# Mutating a nanobody against a UPF0235 protein

The target was ENS08_13500, a UPF0235 family protein from Chloroflexota. Its site comprised several beta strands together with neighbouring loops and helices.

Target sequence: MAKKEHRFVGGEGGAALAVRITPRARANEIVEVMDNGVVRIRLTASEKGDLNRALIEFLADVLGAPVDRLDIVAGETGREKLVSILDVDAAVVQQRLLNRMSG

Starting nanobody: EVQLVESGGGQVETGGSLRLSCQASGSISSFNIMAWFRQRPGKEREFVATINSDGSTTTYGSSVKGRFTISRDNAKSTVYLQMNSLKPEDTAVYYCYAVRYFIGSWGQGTQVTVSS

The predicted pose of the binder on its target:
Amino acid sequence: MAKKEHRFVGGEGGAALAVRITPRARANEIVEVMDNGVVRIRLTASEKGDLNRALIEFLADVLGAPVDRLDIVAGETGREKLVSILDVDAAVVQQRLLNRMSG
Amino acid sequence: EVQLVESGGGQVETGGSLRLSCQASGSISSFNIMAWFRQRPGKEREFVATINSDGSTTTYGSSVKGRFTISRDNAKSTVYLQMNSLKPEDTAVYYCYAVRYFIGSWGQGTQVTVSS
Repeated sequence: MAKKEHRFVGGEGGAALAVRITPRARANEIVEVMDNGVVRIRLTASEKGDLNRALIEFLADVLGAPVDRLDIVAGETGREKLVSILDVDAAVVQQRLLNRMSG
Repeated sequence: EVQLVESGGGQVETGGSLRLSCQASGSISSFNIMAWFRQRPGKEREFVATINSDGSTTTYGSSVKGRFTISRDNAKSTVYLQMNSLKPEDTAVYYCYAVRYFIGSWGQGTQVTVSS
């Protein structure tokens, strides 16, 4: 099994998402961007075993980025997580999230 | 932009305590999640603690839970890390990290050295 390394964005130049997850939902969806900047996300995956992979795959699809640009840097267990996204502007992240919500 | 200034690092004996501070620039409304990470010698940067905007939710890494406490003072735009019962394994550069909407910003780090 390959060793996983967390990627860090020094100074600035990367995007980050603070997310709150509701598992075992009917569909994968972006629910809202809360007033404090937290993104509420529903995932069909359960909390056991697959939630982190499901989150990364869903966000990669939403953002149009390869999965290897995304990493969960905090909250690996639990429903509140920080996700680092390499080589993506924050403005692009915002546009993609908003477009997915209004779908 | 968010600028982060850490302070409070230093050398301490095993079993001792230390408090780190991280002051963020900008208005209080630009402030949504603050966190501490650390990088131990020869290791990758790892998660230590997070605190949400109003301080109502905190999360800790398993190796520090029960020993470290994160808190914040929103009037001063400052987050703290109280480190108790320190062990040599806690020796690391400690980094402050802040998320403002979709932008993650790192501080420059402060060295903590725990001697046996």

All structures and outcomes described here were computed, and none was tested by experiment. Residues are numbered sequentially along each chain, not by an antibody scheme. Each variant was made from, and compared with, the best design so far, called the current lead. The first lead was the starting nanobody, which could not be placed reliably on the target.

## Variant 1

Mutating binder Ile33 to Leu and Ala35 to Phe, both in CDR1, was predicted to be harmful. The variant had no dependable binding position either, so contacts could not explain the decline. The starting design remained the lead.

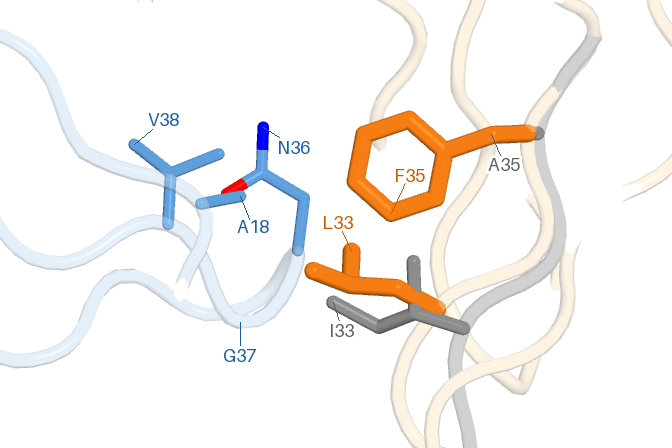
Ile33 to Leu and Ala35 to Phe near target Ala18 and Val38, with the old binder laid onto the new pose (old side chains gray, new ones orange, target residues blue). Each close-up shows one of several predicted models, with close polar atoms joined by dashes; the text follows the consensus of the predictions, so the two can differ.

## Variant 2

With Thr50 to Arg in the binder's CDR2, and Ile103 to Phe and Gly104 to Lys in CDR3, predicted binding was weaker. The mutations added bulk and positive charge, but the placement remained too uncertain to suggest a cause. None was kept.

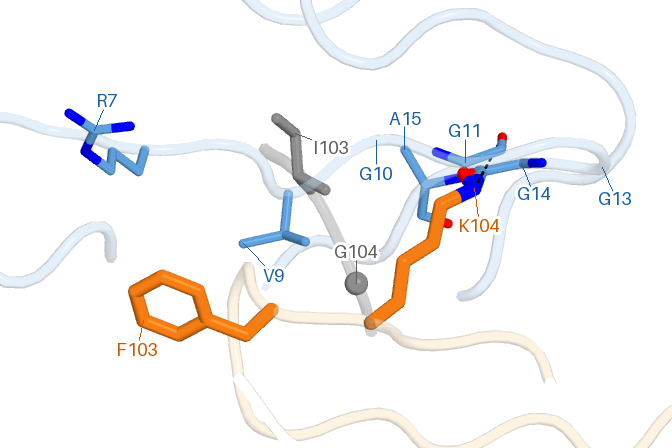
Gly104 to Lys and Ile103 to Phe, with target Val9, Gly10, Gly11 and Ala15.

## Variant 3

The single CDR1 mutation Asn32 to Ala had a large positive predicted effect. The nanobody now took a defined position, with Ala32 forming a backbone-to-backbone hydrogen bond to target Asn36 and packing against target Val38. A methyl group suits a nonpolar neighbour such as valine, and its small size probably let the backbones approach. This variant became the current lead.

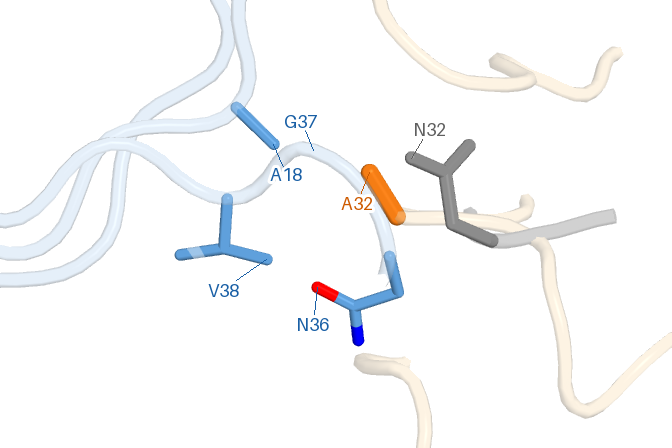
Asn32 to Ala, with target Asn36, Gly37 and Val38.

## Variant 4

Changing Tyr101 to Val and Ile103 to Val in CDR3 weakened predicted binding. Binder Tyr101 had rested on target Asn36 and Gly37, and Ile103 on target Ala90, whereas the shorter valines only grazed the surface. New packing between binder Phe37 and target Val73 apparently did not compensate. Neither mutation could be blamed individually, and both were discarded.

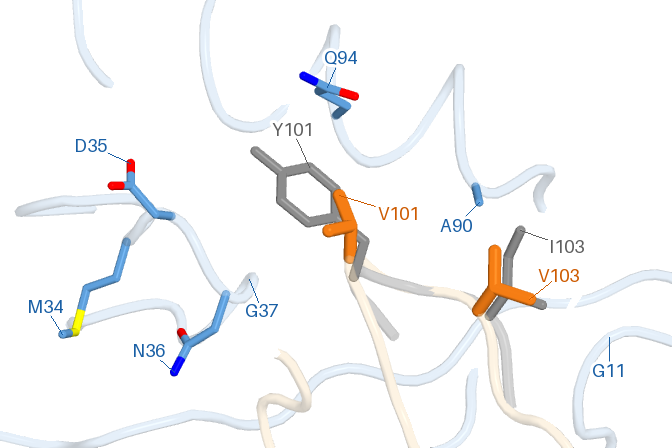
Tyr101 to Val and Ile103 to Val, with target Asn36, Gly37 and Ala90.

## Variant 5

Asn52 to Leu and Thr57 to Arg in CDR2, combined with Gly104 to Asp in CDR3, were predicted to be harmful. Binder Asn52 and Thr57 had hydrogen-bonded to target Glu80. Arg57 formed a salt bridge there instead, but Leu52 made only faint contact. Asp104 packed against target Ala16, where Gly104 had merely brushed target Gly10 and Gly11. Placing a charge beside a nonpolar residue may have been costly. The lead was unchanged.

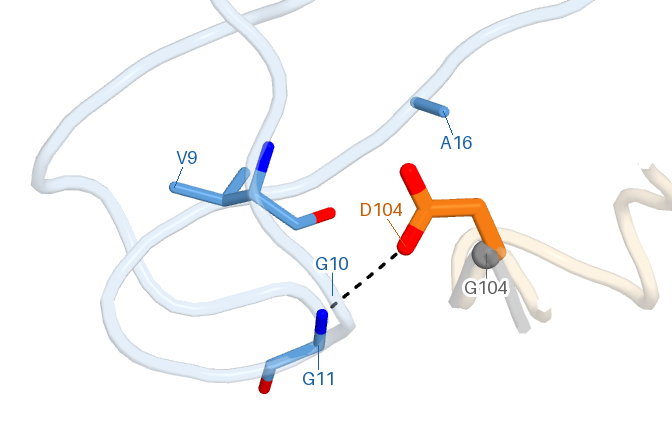
Gly104 to Asp, with target Val9, Gly10, Gly11 and Ala16.

## Variant 6

Ser30 to Asn in CDR1 and Gly104 to Val in CDR3 were predicted to be harmless, with no clear benefit. Binder position 30 still only skimmed target Asn36. Val104 gained a backbone hydrogen bond to target Gly14 and packed along Gly14, Ala15 and Ala16. Binder Ile33 also reached target Leu82, but Ile103 lost target Ala90, perhaps offsetting the gains. The pair was not retained.

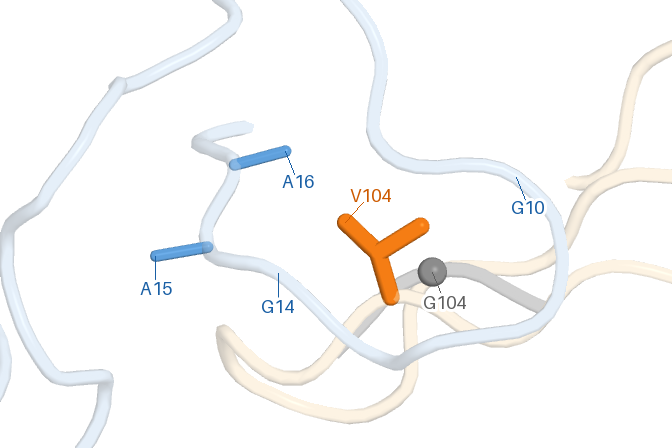
Gly104 to Val, with target Gly14, Ala15 and Ala16.

## Variant 7

Mutating Ala32 to Leu in CDR1 made predicted binding much weaker. Leu32 kept neither the backbone bond to target Asn36 nor the packing on Val38. The disruption spread to CDR2, where Asn52 and Thr57 lost their hydrogen bonds to target Glu80, and Ser53 its bond to target Asn36. Since leucine is also nonpolar, size was the likely problem. The lead kept Ala32.

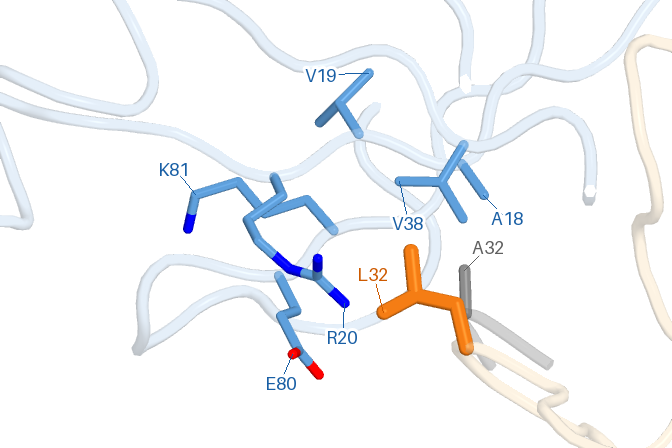
Ala32 to Leu, with target Ala18, Val38 and Glu80, and the old binder laid onto the new pose.

## Variant 8

The predicted effect of Ala32 to Tyr in CDR1, with Phe102 to Arg and Ile103 to Thr in CDR3, was strongly negative. The nanobody could no longer be placed with confidence. In the lead, Phe102 had made a backbone hydrogen bond to target Ala16 and nestled among target Leu17, Val39, Ala90, Val93, Gln94 and Leu97. This mostly hydrophobic pocket would suit arginine poorly, although crowding by Tyr32 might alone have explained the result. The variant was dropped.

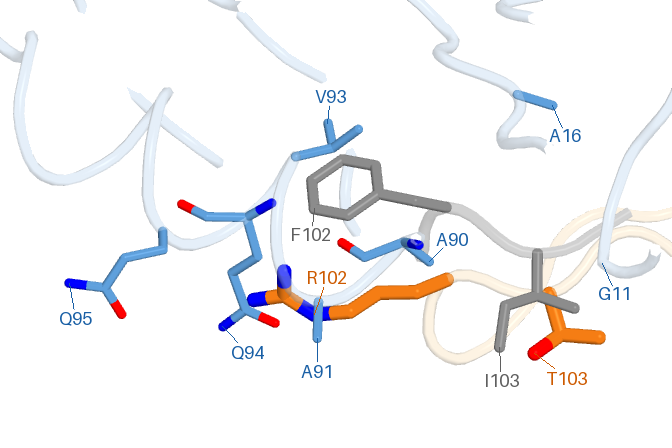
Phe102 to Arg and Ile103 to Thr, with target Ala16, Ala90, Val93 and Gln94, and the variant laid onto the earlier design's pose.

## Variant 9

Ser29 to Thr, Ser30 to Thr and Ala32 to Arg, all in CDR1, were predicted to be very harmful. Again no reliable placement emerged. The binder's serines had only brushed target Asn36, and threonine is a conservative replacement, so the likelier cause was the long, charged arginine where alanine had met target Val38. The lead stood.

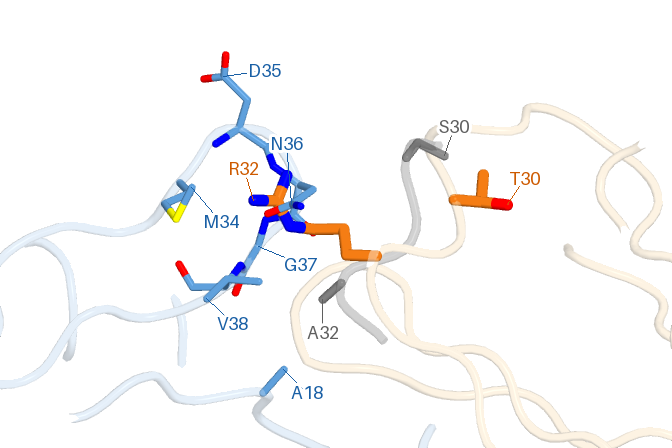
Ala32 to Arg and Ser30 to Thr, with target Asn36, Gly37 and Val38, and the variant laid onto the earlier design's pose.

## Variant 10

Ile103 to Arg and Gly104 to Pro in CDR3 strengthened predicted binding. Binder Arg103 preserved the packing on target Ala90, as the hydrocarbon stem of arginine can do. Pro104 settled against target Ala15, whereas glycine had scarcely met the target. Proline also restricts the backbone and may have steadied the loop, though the individual contributions were not separated. This variant became the current lead.

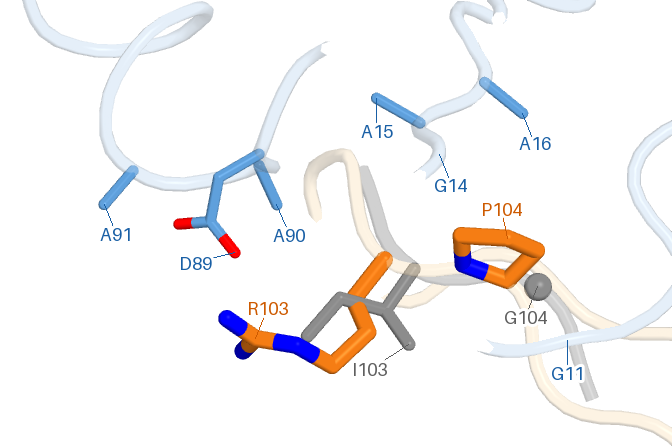
Gly104 to Pro and Ile103 to Arg, with target Ala15, Asp89 and Ala90.

## Variant 11

With Asn52 to Phe in CDR2 and Val99 to Leu in CDR3, predicted binding was about the same. Binder position 52 traded its hydrogen bond to target Glu80 for packing on Glu80 and Lys81. Leu99 extended valine's contact with target Ala16 to Leu17 and Ala18. Binder Asp54 gained a salt bridge to target Arg20 and Tyr101 reached target Val33, while Ile33 lost target Ala18. The added contacts brought no net benefit, and the variant was set aside.

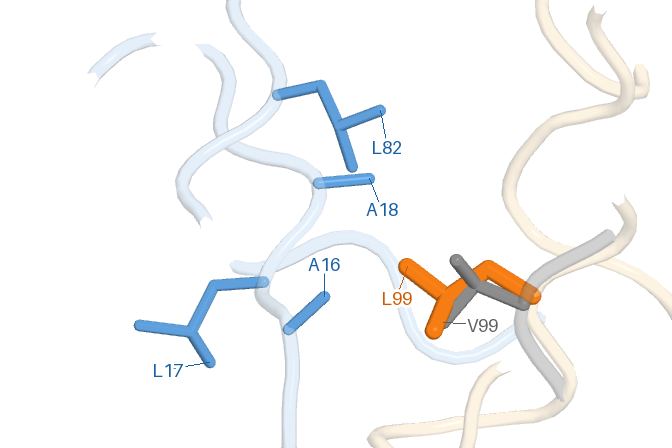
Val99 to Leu, with target Ala16, Leu17 and Ala18.

## Variant 12

Combining Phe31 to Asn in CDR1 with Tyr101 to Leu and Arg103 to Glu in CDR3 had a large negative predicted effect. Binder position 31 still just grazed target Asn36. Leu101 gave up tyrosine's packing on target Asp35, Asn36 and Gly37, and Glu103 hardly reached target Ala90, possibly repelled by neighbouring Asp89. Binder Ala32 also lost target Asn36 and Val38, and Ser53 lost its hydrogen bond to Asn36, suggesting a wider loosening. The mutations were discarded.

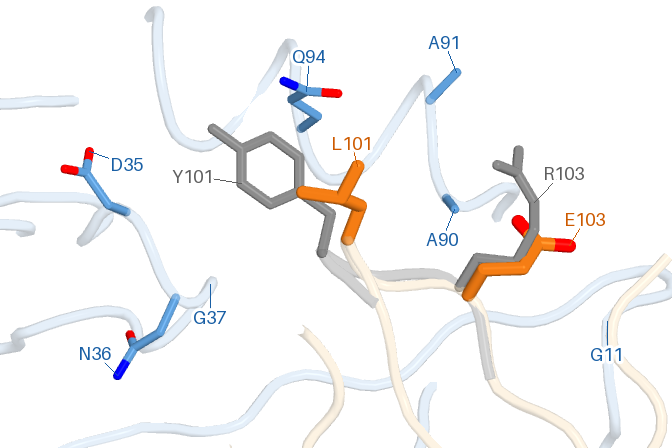
Tyr101 to Leu and Arg103 to Glu, with target Asp35, Asn36, Gly37 and Ala90.

## Variant 13

Thr57 to Val in CDR2 was predicted to be harmless. Valine resembles threonine in shape but lacks its hydroxyl, so it kept the packing on target Glu80 and lost the hydrogen bond. That bond apparently contributed little. With nothing gained, the lead kept Thr57.

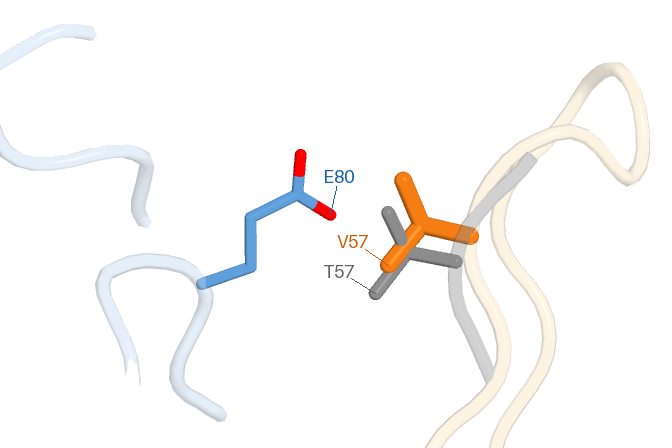
Thr57 to Val, with target Glu80.

## Variant 14

Predicted binding was far weaker after Ser30 to Arg and Phe31 to Gln in CDR1. Both original residues had only skimmed target Asn36. Gln31 now packed against it and Arg30 made no lasting contact, while binder Ala32 lost its backbone bond to Asn36 and its packing on target Val38. The original residues may have helped shape the loop that presented Ala32. They were retained.

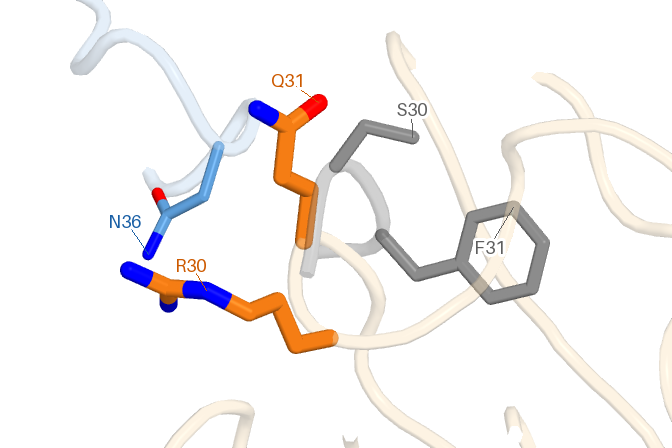
Phe31 to Gln and Ser30 to Arg, with target Asn36.

## Variant 15

Asn52 to Phe and Thr57 to Gly in CDR2, together with Tyr101 to Asn in CDR3, were predicted to be helpful. Binder positions 52 and 57 gave up their hydrogen bonds to target Glu80, but Phe52 spread across target Ala18, Val19, Val38 and Glu80. Binder Asp54 formed a salt bridge, and Ser56 a hydrogen bond, with target Arg20. These gains apparently outweighed losses in CDR3, where Asn101 left the target's Asp35 to Gly37 stretch and Phe102 lost target Val33.

Phe52 had brought no net gain in variant 11, so context seemed to matter. Gly57, itself only just touching Glu80, may have made room for the ring. All three mutations passed into the new lead.

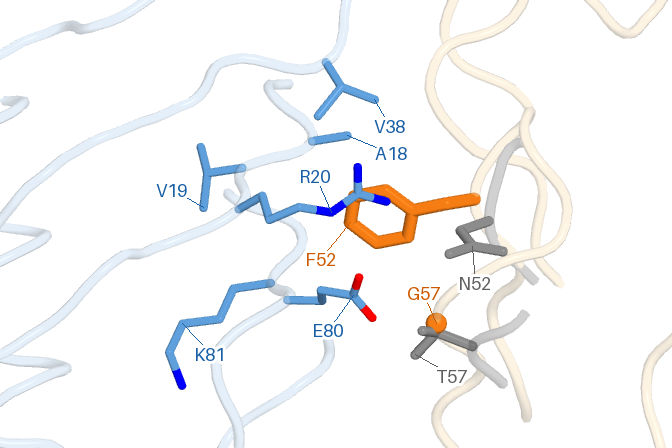
Asn52 to Phe and Thr57 to Gly, with target Ala18, Val19, Arg20, Val38 and Glu80.

## Variant 16

The predicted effect of Gly55 to Ser in CDR2 was neutral. Glycine had made no steady contact, and serine only brushed target Arg20 and Glu80. Binder Ser56 lost its hydrogen bond to Arg20, which suggested that this bond was dispensable. The lead was unchanged.

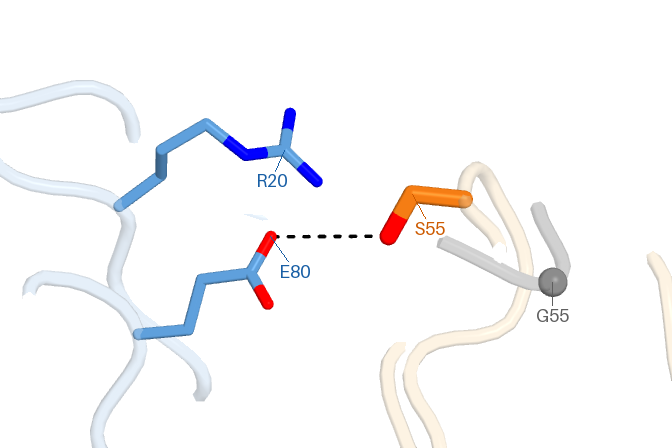
Gly55 to Ser, with target Arg20 and Glu80.

## Variant 17

Ala32 to Asp in CDR1 was predicted to be severely harmful. Binder Asp32 still packed on target Gly37 but lost Val38 and the backbone bond to Asn36, while Phe52 lost target Val19. Even a short charged side chain was probably too bulky and too hard to strip of water in this close, nonpolar setting. Alanine stayed.

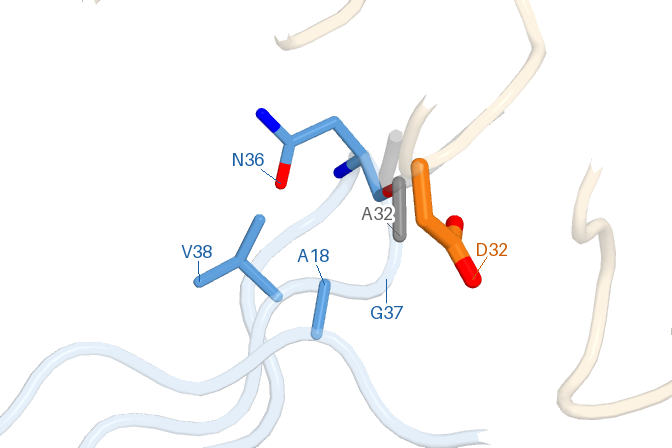
Ala32 to Asp, with target Asn36, Gly37 and Val38.

## Variant 18

Ile33 to Val in CDR1, with Thr58 to Glu and Thr59 to Asp in CDR2, left predicted binding essentially unchanged. Binder Val33 kept target Ala18 but lost Leu82. Both threonines had been marginal to the interface; Glu58 made no stable contact, whereas Asp59 packed on target Gly75 and hydrogen-bonded to its backbone. Binder Thr50 gained target Ala74, Phe37 shifted from target Leu82 to Val73, and Phe52 exchanged target Val19 and Val38 for Lys81. Gains and losses seemed to balance, and the mutations were not kept.

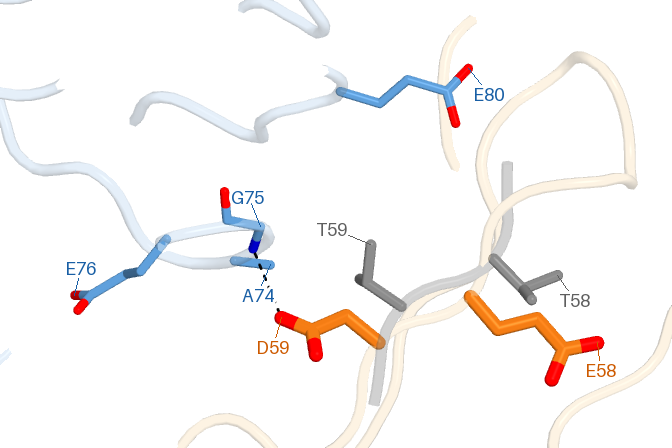
Thr59 to Asp and Thr58 to Glu, with target Ala74, Gly75 and Glu80.

## The final design

Variant 15 was the best overall, with a confidently modelled interface and far stronger predicted binding than the start. It carried Asn32 to Ala, Asn52 to Phe, Thr57 to Gly, Tyr101 to Asn, Ile103 to Arg and Gly104 to Pro.

Final sequence: EVQLVESGGGQVETGGSLRLSCQASGSISSFAIMAWFRQRPGKEREFVATIFSDGSGTTYGSSVKGRFTISRDNAKSTVYLQMNSLKPEDTAVYYCYAVRNFRPSWGQGTQVTVSS

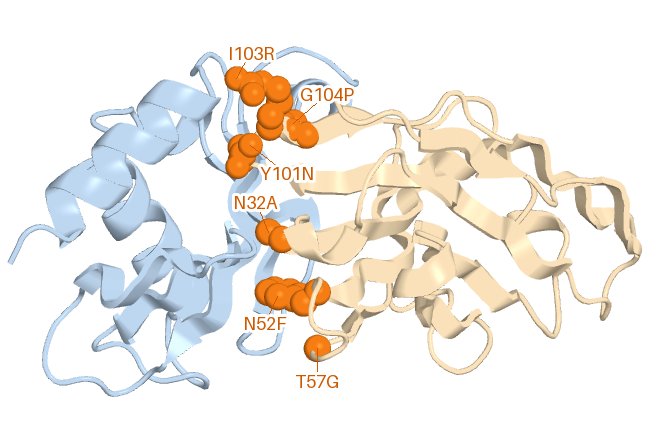
The whole final complex, with the target pale blue, the binder pale orange and side chains that differ from the start as orange spheres.

## What the target wants from a binder

The predictions most clearly favored a small, nonpolar residue at binder position 32, where alanine lay against target Gly37 and Val38 and bonded through its backbone to Asn36. Binder Ser53 also hydrogen-bonded to Asn36.

Much of the remaining interface was hydrophobic. Binder Phe102 filled the pocket around target Leu17, Val39, Val93 and Leu97, and Phe52, accompanied by Gly57, covered target Ala18, Val19 and Val38. Binder Val99 and Pro104 met target Ala16, while Ile33, Phe37 and Tyr97 gathered around target Leu82. Framework Phe37, Arg45 and Trp106 rested on target Val9. Complementary charges completed the final model, pairing binder Asp54 with target Arg20 and binder Arg103 with target Asp89.

Above all, the predictions argued against larger or charged side chains at binder position 32. Less certainly, because the mutations came in groups, they disfavored polar replacements for Phe31, a charge at 102 and an acid at 103. They favored preserving the close fit of CDR1 and the aromatic packing over adding hydrogen bonds around target Glu80 and Gly75.